# Fitting a minibinder to an arginine-rich site on a bacterial DNA-binding domain

The target is a bacterial protein containing a methylated-DNA-[protein]-cysteine S-methyltransferase DNA-binding domain. The site is a largely helical surface where several arginines sit beside a small nonpolar patch.

Target sequence: MNPQHAAFIAIVRTIPPGWVMSYGQVARAAGLPRHARRVGVALKQLPEGEEAPWWRVVSGEGRISARGLDGSDDLQRVLLQHEGVQFSAEGRIDLRRFAWG

The starting minibinder, 89 residues long: RIVTLDEMDAFNQRIEDRYREKFGGEDKDLADLVESVLIDIMILLPLNENNEVELEEGRAVFLRQAERVRDHPELYELFMETLREFIAQ

A model of the two together, with the target as the first chain:
Amino acid sequence: MNPQHAAFIAIVRTIPPGWVMSYGQVARAAGLPRHARRVGVALKQLPEGEEAPWWRVVSGEGRISARGLDGSDDLQRVLLQHEGVQFSAEGRIDLRRFAWG
Amino acid sequence: RIVTLDEMDAFNQRIEDRYREKFGGEDKDLADLVESVLIDIMILLPLNENNEVELEEGRAVFLRQAERVRDHPELYELFMETLREFIAQ
């Protein structure tokens, strides 16, 4: 795993159940504030056998990724709801309430 | 044509630069939408083991993300213009 990806994953692993971080928050916390767009790639490319709570990373507007894949955005929603995260009628998470750090 | 992750970053940065030039970046909701679109492009592209993508295999991703800004016609045209330039390189 390259050092940049490892830095992002280390931050993501700190997010407790029931909390989220935005891609920008993860990048800033990792010391790479200009690389928010690489955070999702790092999560997608986790080596086999590595785990991280990827579902706890959301957009700066509090939205889950609009992946368009069969069920992946539904899975993220279900996992977050199971942990007690609430979505508004518009599908947003209130980051003032649920953002970690 | 095969493009690298760095070239995809450059494409995304060009979209952001042109967005700011044309729209100023003052509308926070629009800025958040644009950033979300650019993040999702990076997540959804079918990267191979060398962090490269065949552009034709990424076409559906680009087009789906463009649809998210269709309610902003000038931004949609900016996105599509930039995409056409990128493909033509």

The binder's first helix pairs D6 and D9 with target R38, and E16 with target R37. Its second helix lays I39, M42 and I43 across target Y23, R37, G40 and V41. All structures and binding outcomes here are computed predictions, not measurements.

## 1. N12Q + Q13E

Binder N12 and Q13, neighbours on helix 1, both just graze target R37. N12Q + Q13E is predicted to be unfavorable for binding, so the starting design stays.

Q12 now rests on R37 and E13 forms a salt bridge with target R34, but the binder shifts. Its E35 loses a salt bridge to R37, and its I43 comes off target Y23. The new contacts may not repay that displacement.

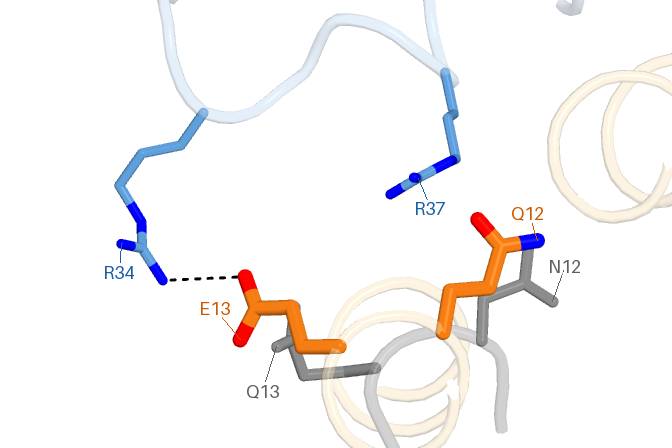
N12Q + Q13E near target R34 and R37, with old side chains in gray, new ones in orange and target residues in blue. The close-ups each come from a single predicted structure, whose polar contacts are dashed; a bond that most other predictions lack is treated as absent in the text.

## 2. I41V

Binder I41, on helix 2, has no consistent contact with the target. Following I41V, the binder is predicted to bind more strongly, and the mutation is carried forward.

Valine makes no consistent contact either, but target R37 changes partners, leaving binder E35 and L38 for D9, N12 and Q13. Removing one carbon may subtly alter how the helices settle, which would make the benefit indirect.

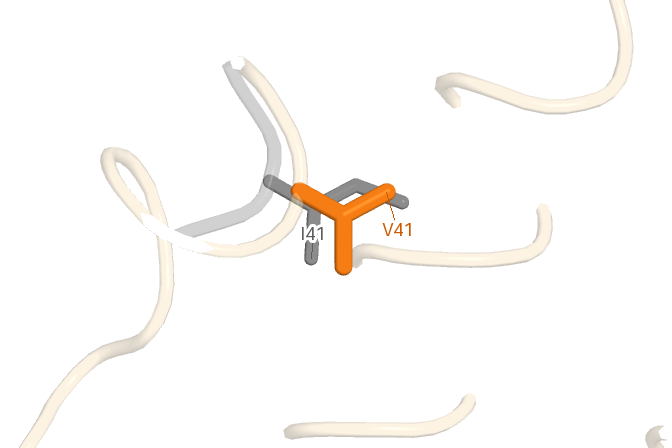
I41V, with no target residue near enough to show.

## 3. Q13M + R64E

Binder Q13 now lies against target R37 and hydrogen-bonds to it, while R64, on helix 3, has no regular target partner. With Q13M + R64E, interaction is expected to be strongly disfavored, and the pair is dropped.

M13 leans on target R34, and E64 pairs with target R67. Meanwhile, binder D9 loses its salt bridge to R37, and L5 and D40 lose target V41 and S65, respectively. Those losses may explain the result, but neither mutation can be blamed separately.

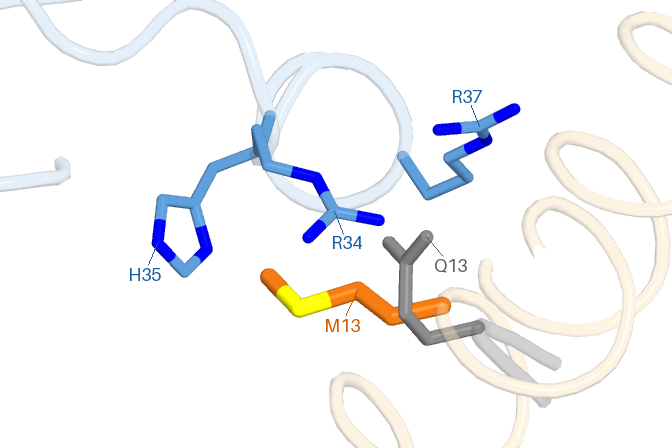
Q13M beside target R34, H35 and R37.

## 4. M42A

Binder M42 reaches from helix 2 onto target R37 and V41. For predicted binding, M42A is highly detrimental, so methionine stays.

The modelled binder no longer finds a reliable position on the target. Alanine is probably too short to cover the valine and the arginine's aliphatic stem, leaving a hole in the middle of the interface.

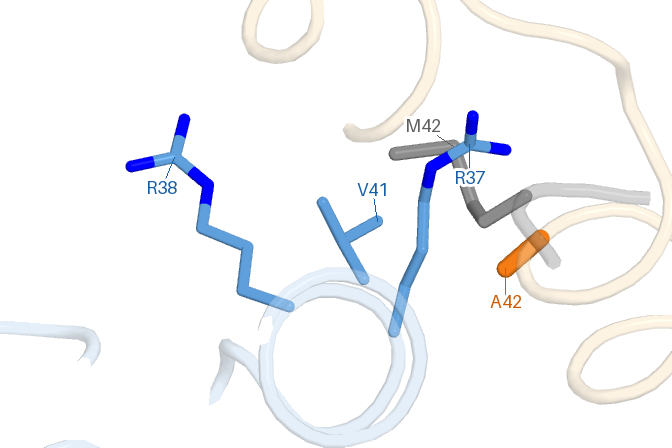
M42A beside target R37, R38 and V41.

## 5. N12L + I43S

Binder N12 rests on target R37. I43 covers target Y23 and G40 and makes a backbone hydrogen bond to target K44. By the model's reckoning, N12L + I43S binds about as well as the best design so far, and it is not kept.

L12 maintains the R37 contact, while the small, polar S43 only brushes the target. Binder L5 gains contact with target R38. Either I43 is dispensable or gains elsewhere offset its loss.

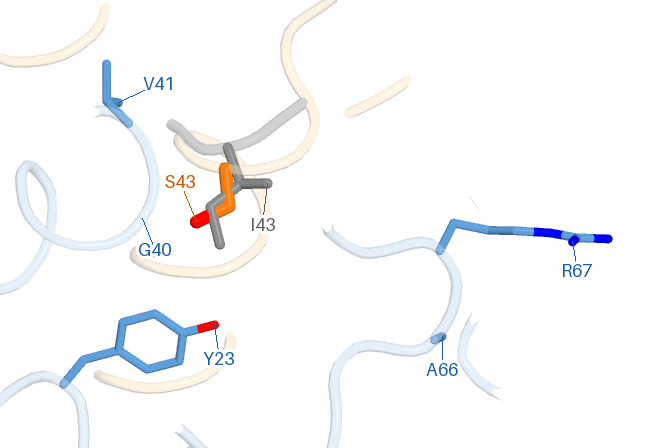
I43S among target Y23, G40, V41, A66 and R67.

## 6. L44K

Binder L44, at the end of helix 2, only skims the target's K44. L44K is predicted to be neutral for binding, and leucine stays.

The new lysine lies against target A66 but forms no salt bridge. This looks like a rim position, where a charge can remain in water at little cost.

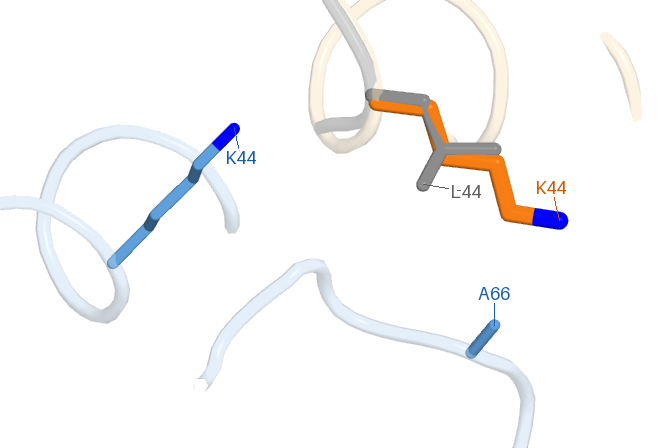
Binder mutation L44K near target K44 and A66.

## 7. M42W

Here binder M42, which sits on target R37 and V41, becomes a large aromatic. Following M42W, the binder is predicted to bind far more weakly, and the mutation is discarded.

As with alanine, no dependable bound arrangement emerges. Hydrophobicity alone seems insufficient: flexible methionine can probably follow a surface that a rigid indole ring cannot.

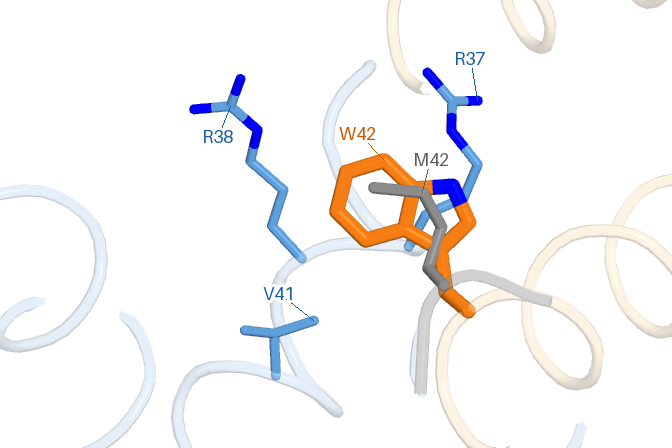
M42W beside target R37, R38 and V41.

## 8. Q13E

Binder Q13, hydrogen-bonded to target R37, now changes to glutamate on its own. With Q13E, interaction is expected to be strongly disfavored, so glutamine remains.

An acid near arginines sounds attractive, yet E13 hardly reaches target R34, and binder D9 loses its salt bridge to R37. Binder L38 and L47 gain contacts without rescuing it. Helix 1 already carries D9, E16 and D17, and another negative charge among them may disturb their arrangement around the arginines.

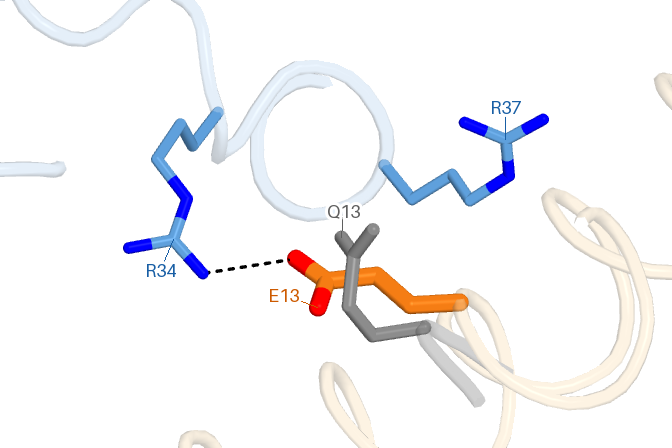
Q13E near target R34 and R37.

## 9. N12G

Binder N12 lies against target R37, and glycine removes its side chain entirely. For predicted binding, N12G is beneficial, and it joins I41V in the best design so far.

G12 itself scarcely meets R37, but binder L38 regains contact with that arginine and D9 gains a hydrogen bond to target H35. Glycine usually costs helix stability, so the extra room may help by letting these neighbours seat better.

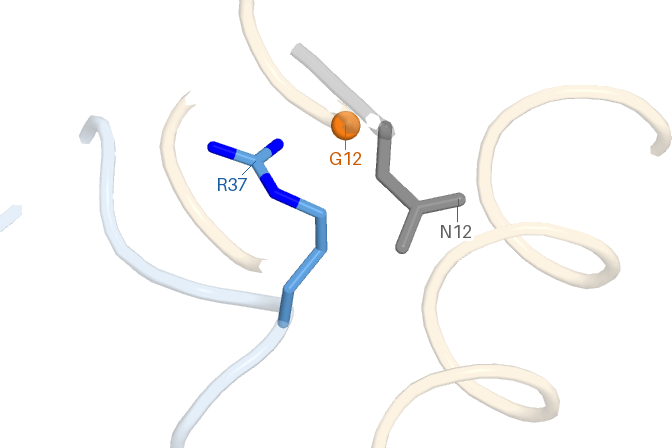
N12G next to target R37.

## 10. L33R

Binder L33, on helix 2, makes only glancing contact with target E61. By the model's reckoning, the L33R variant is about as good a binder as the best design so far, which stays unchanged.

The arginine lies against E61 without forming a salt bridge, and a few contacts rearrange elsewhere. Opposite charges at what is probably an exposed edge need not add much.

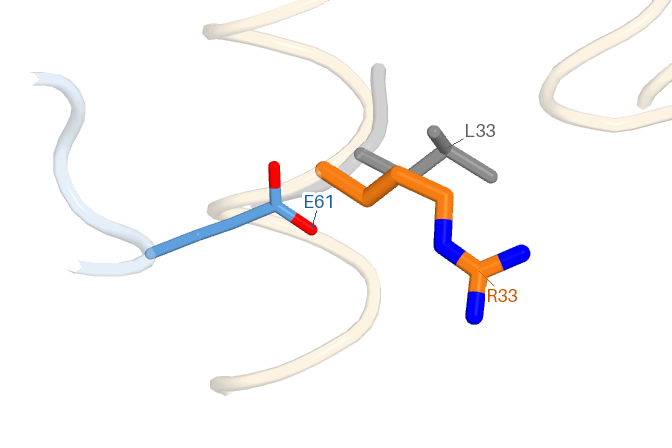
L33R next to target E61.

## 11. D40T

Binder D40, on helix 2, hydrogen-bonds to S65 in a target loop. D40T is predicted to be neutral for binding and is not adopted.

Threonine loses that bond and finds no lasting replacement. The bond was probably worth little, since water can satisfy both partners.

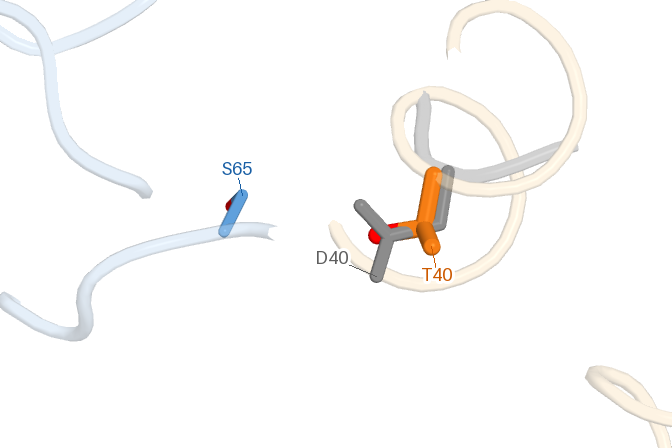
D40T near target S65.

## 12. D32L

Binder D32, on helix 2, sits against G60 and E61 of the same target loop. Following D32L, the binder is predicted to bind about as strongly as before, and aspartate stays.

Leucine keeps only the G60 contact. Binder I39 and M42 pick up target A36 and V41, respectively, while Q13 lies less closely on target R37. The loop seems to have little preference between these two side chains.

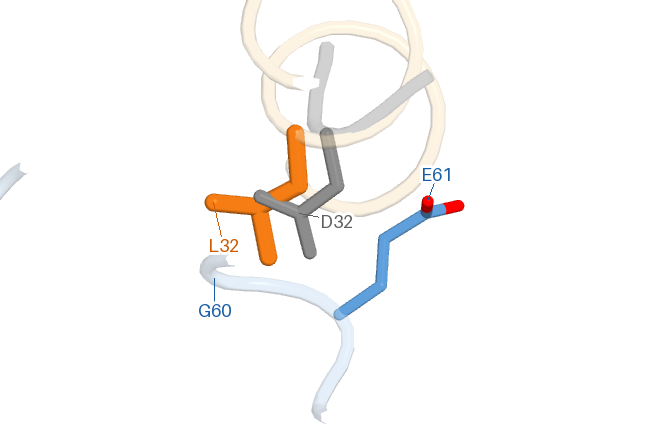
D32L beside target G60 and E61.

## 13. I43L

Binder I43 now touches target Y23, G40 and R67, with a backbone hydrogen bond to target K44. With I43L, interaction is expected to be essentially unaffected, so isoleucine is retained.

Leucine keeps G40 and the backbone bond but gives up Y23 and R67. Together with the serine-containing variant, this suggests that exact shape matters much less here than at binder position 42.

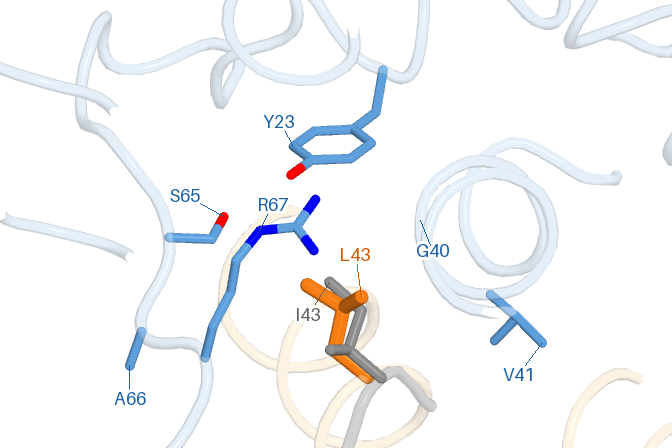
I43L among target Y23, G40, V41 and R67.

## 14. L5Q + M42T

Binder L5, on helix 1, covers target V41, while M42 lies along target R37. For predicted binding, L5Q + M42T is highly detrimental, and both are discarded.

Q5 merely grazes target Q45. T42 touches V41 and makes a backbone hydrogen bond to target K44, but leaves R37. Binder D6 loses its salt bridge to target R38, and binder R20 approaches the like-charged target R34. Losing methionine is a plausible cause, given the other substitutions there, although L5Q may contribute.

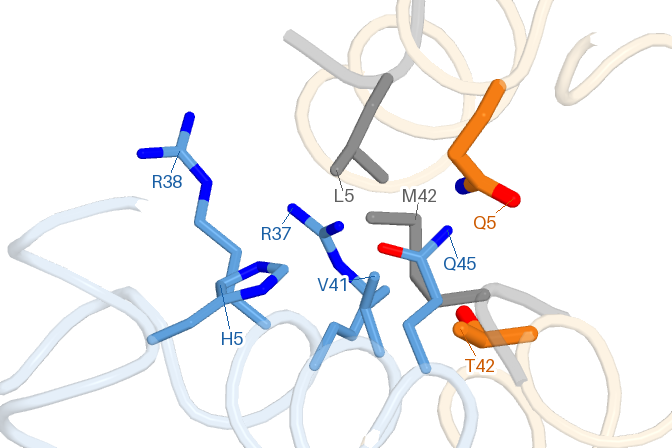
L5Q + M42T with target H5, R37, R38, V41 and Q45.

## 15. Q13M + L44A

Binder Q13 touches target R34 and R37 and hydrogen-bonds to the latter, while L44 only skims target K44. By the model's reckoning, Q13M + L44A gives a stronger binder than the best design so far, and both mutations are kept.

M13 rests on R34, A44 remains marginal, and binder I39 gains target A36. Unlike in variant 3, which had a different partner mutation and lacked G12, binder D9 keeps its salt bridge to R37. That may matter, but the contacts do not clearly explain the gain, and neither mutation can take sole credit.

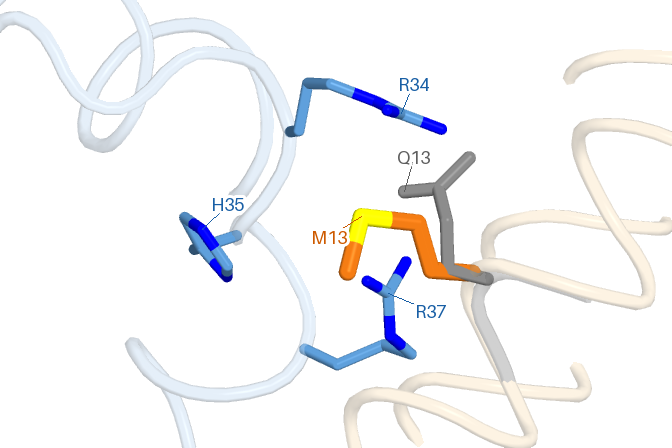
Q13M with target R34, H35 and R37.

## 16. D9Y

Binder D9 forms salt bridges with target R37 and R38, a hydrogen bond to target H35 and a backbone hydrogen bond with R37. D9Y is predicted to be neutral for binding, so aspartate stays.

Tyrosine keeps the backbone bond and spreads over target R37, R38 and V41. The aspartate's other polar contacts disappear, as does the salt bridge from binder D6 to R38. Surface buried by the ring may compensate for the lost charge pairs.

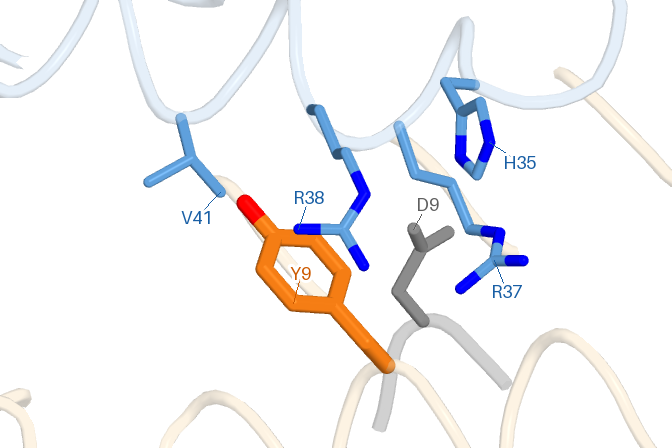
D9Y among target H35, R37, R38 and V41.

## The resulting design and what the target favors

The best design overall is variant 15, carrying N12G + Q13M + I41V + L44A. It is predicted to bind far better than the starting design, with a confidently modelled interface.

Final sequence: RIVTLDEMDAFGMRIEDRYREKFGGEDKDLADLVESVLIDVMIALPLNENNEVELEEGRAVFLRQAERVRDHPELYELFMETLREFIAQ

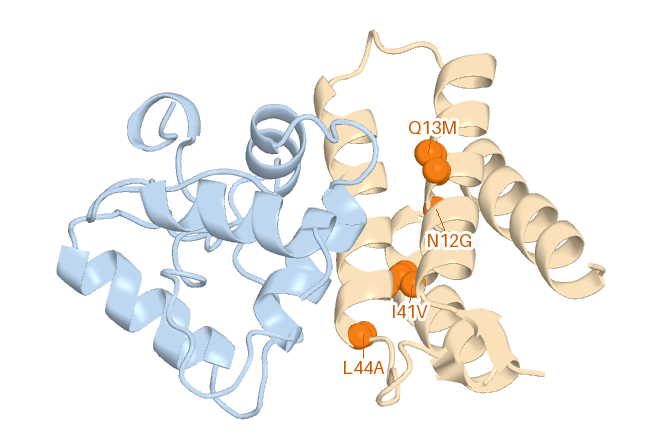
The final complex, with the target in pale blue, the binder in pale orange and side chains changed from the start as orange spheres.

The predictions favor a binder that surrounds target R37 with two helices. On helix 2, the clearest preference is for a long, flexible, nonpolar methionine at position 42, accompanied by hydrophobic L38 and I39, which were not varied. Position 43 accepts isoleucine or leucine, and valine is preferred to isoleucine at 41.

On helix 1, acidic D6, D9, E16 and D17 meet target R34, R37 and R38, although tyrosine serves about as well at 9. Glycine is favored over asparagine at 12, and methionine suits 13 in the company of G12 and A44. Binder positions 32, 33, 40 and 44 tolerate the changes tried.

The predictions argue against a much smaller or bulkier residue at binder position 42, and against glutamate at 13. They also caution against adding acids simply because the site is basic, since a new salt bridge can come at the expense of existing contacts around target R37.